The binder covered a surface of the phosphocarrier protein HPr, from Blastopirellula marina, formed by two short helices and neighboring loops and strands. Exposed hydrophobic side chains lay in the middle, with charged ones around the rim. Every structure and outcome here came from prediction, and none from a laboratory experiment.

Target sequence: MGGGRRRTYRRIDSAPRRLNRNLSVGEMTHQHATRRIVIKNQQGLHARPADAFVKLANQFQANVEIERDTLRVSGKSILDLLTLVAEQGVQLTIIADGPDAEAAADALAALVDTFVEEDEQPDTQPD

The starting binder, a three-helix minibinder of 83 residues and the first working design: PPSPDSVDFLLSAIKEQGDNAEDVEKKIEKLKELRKQYRKQLYEARKKGGDKEEIRYLERQIRKINVFIDYLREVLEKFKKQQ

Computed backbone of the complex, before any changes:
Amino acid sequence: MGGGRRRTYRRIDSAPRRLNRNLSVGEMTHQHATRRIVIKNQQGLHARPADAFVKLANQFQANVEIERDTLRVSGKSILDLLTLVAEQGVQLTIIADGPDAEAAADALAALVDTFVEEDEQPDTQPD
Amino acid sequence: PPSPDSVDFLLSAIKEQGDNAEDVEKKIEKLKELRKQYRKQLYEARKKGGDKEEIRYLERQIRKINVFIDYLREVLEKFKKQQ
């Protein structure tokens, strides 16, 4: 008769993001969210759109990171964000972790979609 | 994208976050390290006689990093003028 062993069972905590989201929704109000975005504005993620991104990100409690390929930087630091050197066409991933992570990721992805309108409109100004 | 207006804007944004000249200097050093990593990848790609698209991509990244380093050096100069 061997002893019953339960060496591994999942515990809900606020640290790892490897869990399937929502496996234990009732224990904590911690969220993990990701959004894939593409930089569409002609000048890329330069100082002005980066500042707008950082200001919005800082309104959320969630930790926000932005990943490009193997680079991962804080989405709440303009110096970090500009390190991505993200030109037009670059795909980034927004990674949010915290109590309002879903709202943060949604808002930030929506903001990035507006960069084309804020920077330049390729076909909305005939003449 | 270095322009005088962009430098002044970036300086203001950096100050709003509570960062100072030392923080900018540290970022320049991190960018130099990233550039070194891209240069190593470029060397390896060229040595393999490799994918032309990968080589062009790496060359473009290095150039953009160089431009950004120059940009931050201008921001540093503006910090010095205020001290």

Trial 1 made the binder swaps E16->N and L31->R. E16, in helix 1, formed a salt bridge with target K55 but lay near the like-charged target D51; L31, in helix 2, rested on target T83. The variant was predicted to bind less avidly than the working design. R31 still reached T83, but N16 had no lasting contact, and binder Y57 and Q61 lost their hydrogen bonds to target R68. Either loss may have mattered.

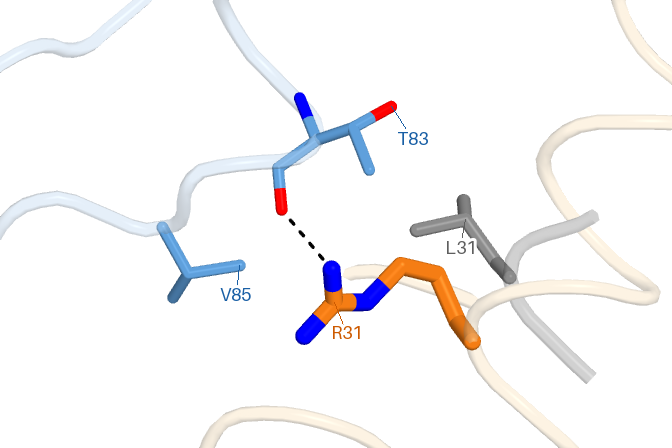
L31->R beside target T83 and V85, with the old side chain gray, the new one orange and target residues blue. In every panel, a dashed line is a polar contact in that particular model; the description keeps to bonds found in a majority of the models.

Trial 2 combined A13->Y, in helix 1 against target D51, with D19->E, in a loop grazing target L79. Computed binding compared very unfavorably with that of the working design. No reliable pose emerged. A tyrosine ring may not have fitted the space of an alanine, though the loop swap could also have contributed.

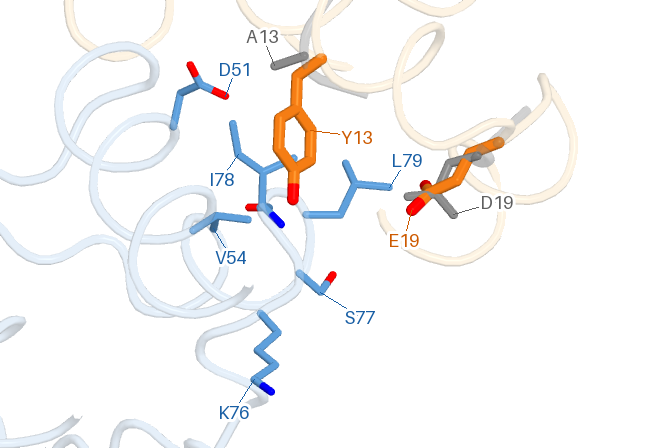
A13->Y and D19->E laid onto the earlier pose, near target D51, V54, I78 and L79.

Trial 3 tested D5->E and F9->K in helix 1. D5 brushed target R48, while F9 lay across target A47, R48 and D51. The predicted effect was weaker binding. E5 made no steady contact, K9 kept A47 and R48 but lost D51, and the hydrogen bonds to target R68 disappeared. Lysine probably replaced the broad ring poorly, especially beside a positive arginine.

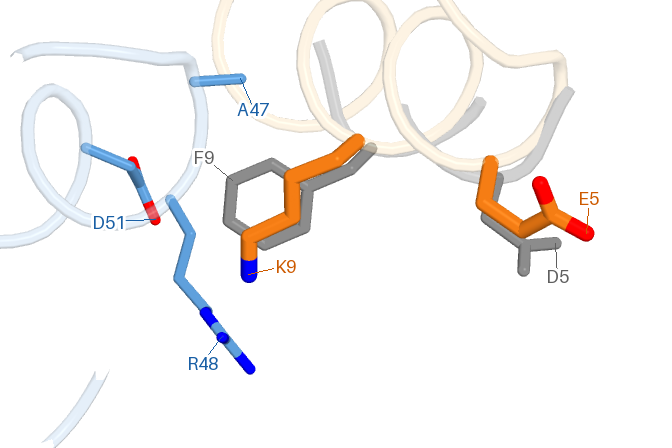
F9->K and D5->E by target A47, R48 and D51.

Trial 4 introduced I14->D and K27->P. Both old residues touched target L79, and K27, in helix 2, also paired with target D80. The modelled variant performed far worse than the working design. Its placement was uncertain. Aspartate put charge against a hydrophobic surface and proline tends to break helices, so either was a plausible cause.

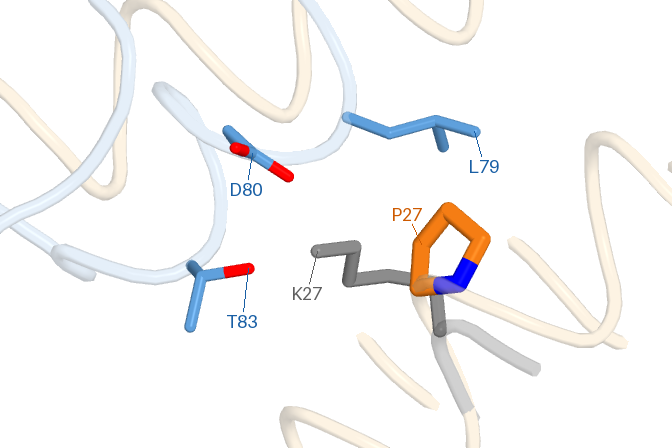
K27->P laid onto the earlier pose, near target L79, D80 and T83.

Trial 5 paired F9->H, at the ring covering target A47, R48 and D51, with R60->K, at a helix 3 salt bridge to target E87. Predicted binding was down. H9 hydrogen-bonded to D51 but gave up the packing, and K60 had no steady partner. The polar bond apparently did not repay those losses.

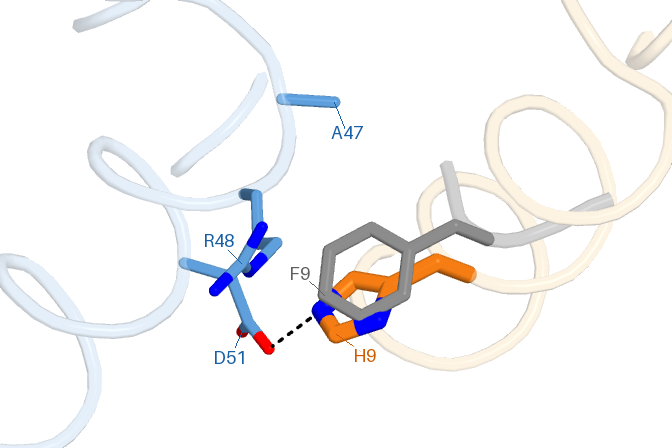
F9->H near target A47, R48 and D51.

Trial 6 joined L31->R, against target T83, to Q61->A, where glutamine hydrogen-bonded to target R68. Computed affinity came out behind the working design. R31 kept T83, but alanine could not supply the hydrogen bond, and binder Y57 lost its own to R68. That detachment may have accounted for part of the decline.

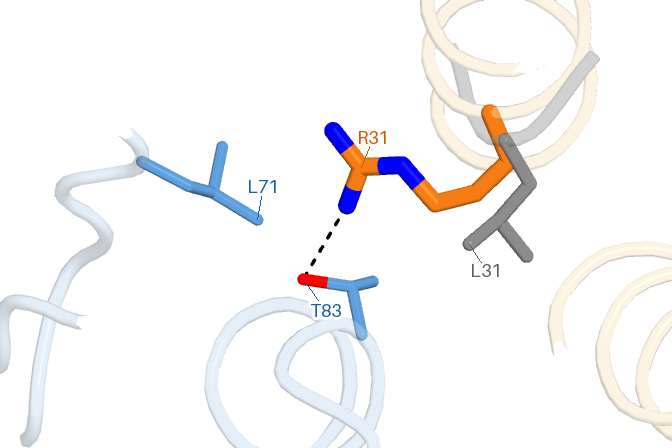
L31->R with target L71 and T83.

Trial 7 tried Q61->S and K64->M in helix 3. Q61 bonded to target R68; K64 lay against target V85 and formed a salt bridge with target E87. The variant was expected to bind more avidly than the working design. S61 preserved the R68 bond, M64 rested on E87 without the charge pairing, and binder K27 gained contact with target T83. Methionine may have suited this partly hydrophobic edge, but neither swap was tested alone. Both entered the working design.

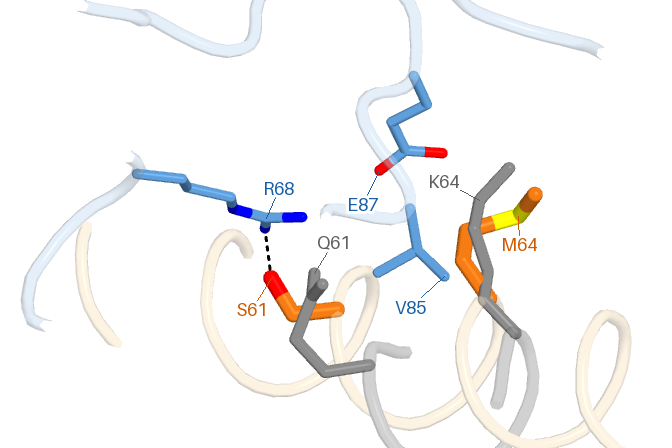
K64->M and Q61->S near target R68, V85 and E87.

Trial 8 made A13->G and D19->R. A13 now lightly touched target D51 and I78, and D19 leaned on target L79. In the computation, this pair fared much worse than the working design. The binder found no dependable position. Glycine may have loosened helix 1, although, as in trial 2, positions 13 and 19 changed together and could not be judged separately.

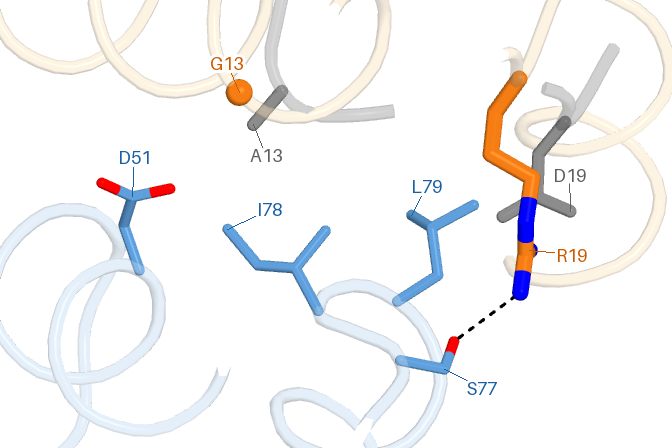
D19->R and A13->G near target D51, S77, I78 and L79.

Trial 9 took L31->K and L34->V in helix 2. L31 sat on target T83, and L34 skimmed target L71 and T83. The expected result was much weaker binding. K31 added a hydrogen bond to the T83 backbone, but V34 fell out of contact and binder S61 lost target R68. Trading leucines for a charged and a shorter side chain may have unsettled the fit.

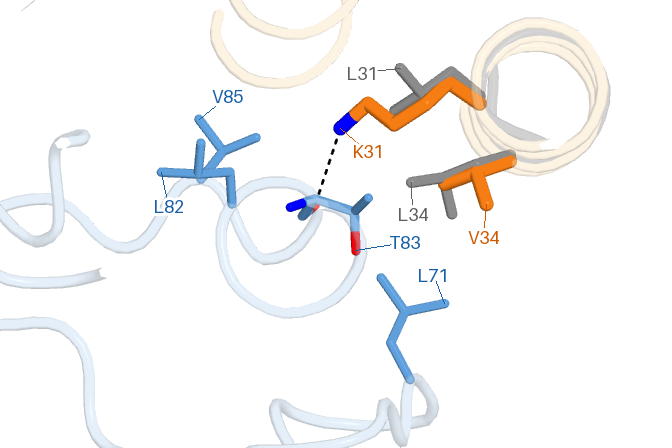
L31->K and L34->V by target L71, L82, T83 and V85, with the old binder laid onto the new pose.

Trial 10 combined E16->Q, at the salt bridge to target K55, with L31->R, over target T83. In the model, it performed far below the working design. Q16 only grazed K55. R31 spread across target L82, T83 and V85 and bonded to the L82 backbone, while binder L10 lost target A47. The extra contacts may have come at the price of burying a charge.

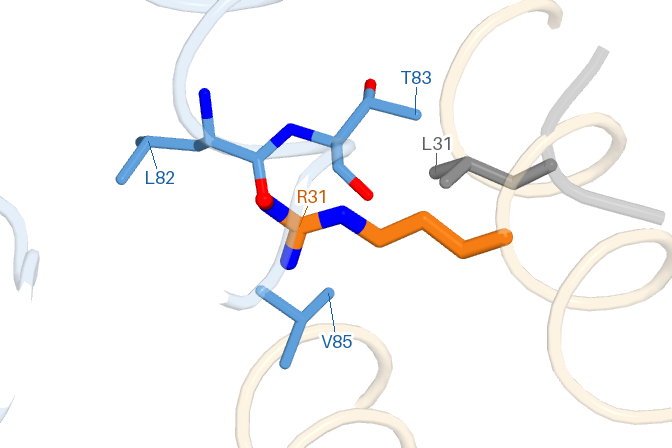
L31->R with target L82, T83 and V85.

Trial 11 tested V24->Y, in helix 2 against target L79, and R60->D, at the salt bridge to target E87. Predicted binding was sharply down. No trustworthy pose was obtained. Tyrosine might have crowded L79, or aspartate might have repelled E87.

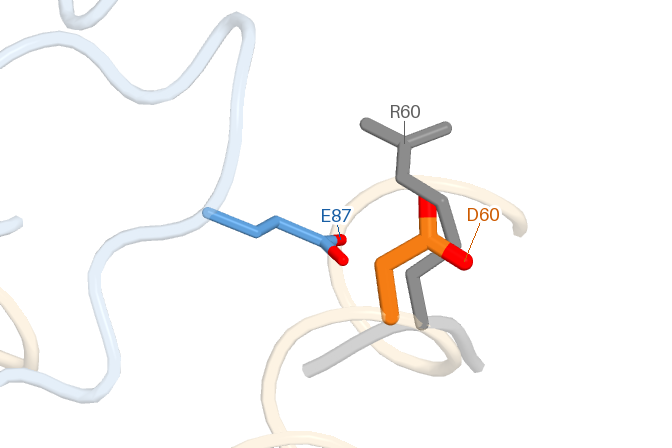
R60->D laid onto the earlier pose, beside target E87.

Trial 12 introduced S6->E and I65->S. S6, in helix 1, had no steady target contact; I65, in helix 3, pressed on target V85. Predicted affinity came out ahead of the working design. E6 still had no regular partner and S65 only brushed V85, so the contacts did not explain the gain. Both swaps were kept.

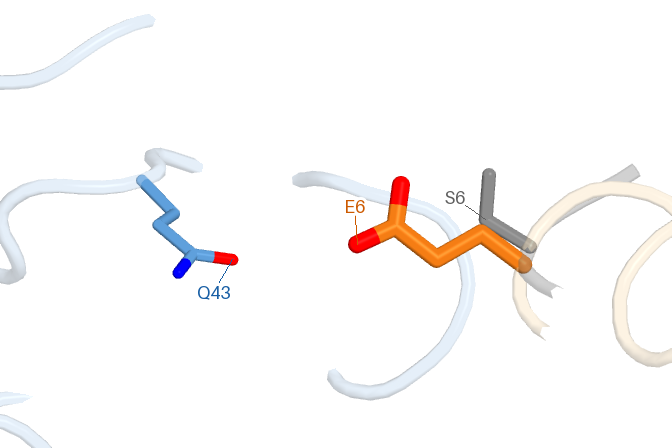
S6->E near target Q43.

Trial 13 paired K27->L with R60->H. K27 touched target L79 and T83 and formed a salt bridge with target D80, while R60 formed one with target E87. The variant was predicted to bind less avidly than the working design. L27 and H60 kept the packing, but both salt bridges vanished, which suggested that at least one of these charges helped.

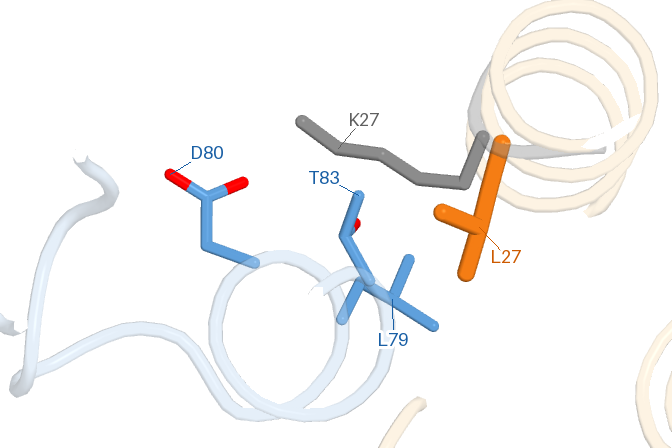
K27->L with target L79, D80 and T83.

Trial 14 made D5->S, at the light contact with target R48, and R60->Q, again opposite target E87. Computationally, it bound comparably to the working design. S5 still grazed R48, Q60 lay against E87, and binder F68 gained target H46. The E87 salt bridge thus seemed dispensable, pointing to K27->L as the likelier cost in trial 13. Neither swap was retained.

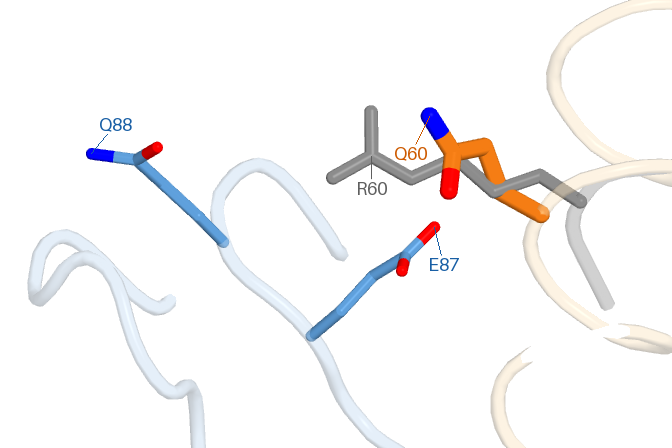
R60->Q beside target E87 and Q88.

Trial 15 tried Q17->A and D19->Y. Q17, in helix 1, hydrogen-bonded to the backbone of target K76 and I78, and D19 touched target L79. The modelled effect was weaker binding. Y19 kept L79 and bonded to target S77, but A17 lost its hold entirely. The new bond probably could not replace glutamine's grip on the backbone.

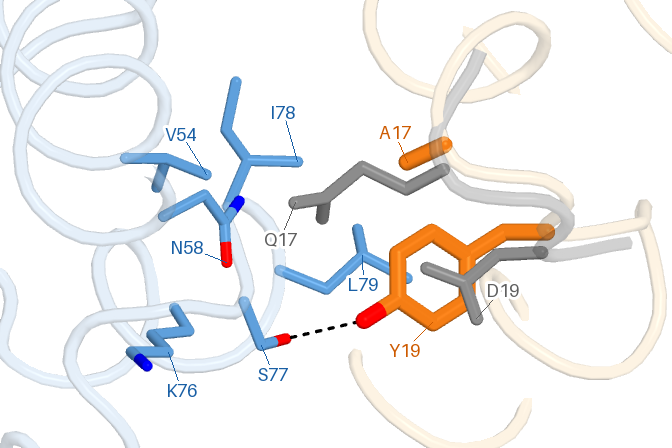
Q17->A and D19->Y near target K76, S77, I78 and L79.

Trial 16 combined K26->E, in helix 2 without steady target contact, and F68->I, in helix 3 against target V85. The modelled variant performed better than the working design. E26 remained unengaged, while I68 touched both target L82 and V85. Binder E6 reached target R48 and binder M64 reached target G44, though binder R60 lost its salt bridge. Isoleucine may have nestled better against the hydrophobic patch, but the credit belonged to the pair, and both were kept.

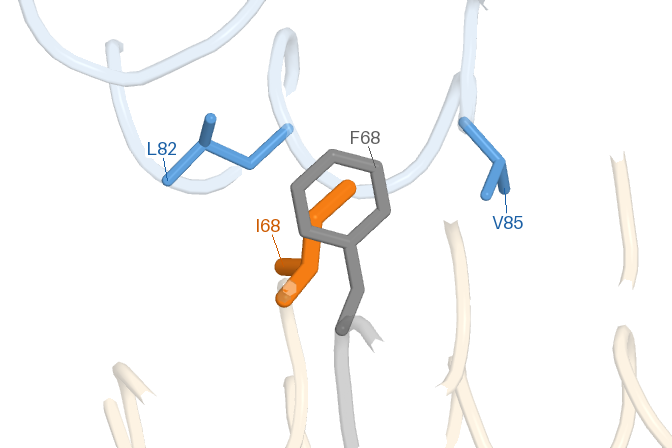
F68->I with target L82 and V85.

That variant was the best overall. Carrying S6->E, K26->E, Q61->S, K64->M, I65->S and F68->I, it had a confidently modelled interface and was predicted to bind far better than the start.

Final sequence: PPSPDEVDFLLSAIKEQGDNAEDVEEKIEKLKELRKQYRKQLYEARKKGGDKEEIRYLERSIRMSNVIIDYLREVLEKFKKQQ

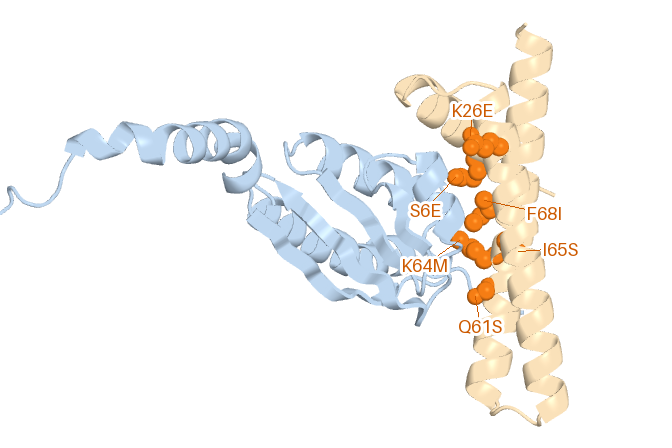
The final complex, with the target pale blue, the binder pale orange and side chains that differ from the start as orange spheres.

Since every trial changed two residues, the lessons for single positions remained inferences. The predictions favored nonpolar cover for target A47, L79, L82, T83 and V85, supplied by binder F9, L10, I14, L31, L34, M64 and I68, with a small alanine at 13. Around that core, they favored glutamine at binder 17 for the target's K76 and I78 backbone, and hydrogen-bonding side chains such as binder Y57 and S61 for target R68. They also favored complementary charges: binder E16 for target K55, binder K27 for target D80, and perhaps an acid at binder 6 for target R48. A salt bridge to target E87 appeared optional. The predictions argued against charge at binder 14 or 31, lysine or histidine at 9, tyrosine or glycine at 13, proline in helix 2, and an acid facing target E87.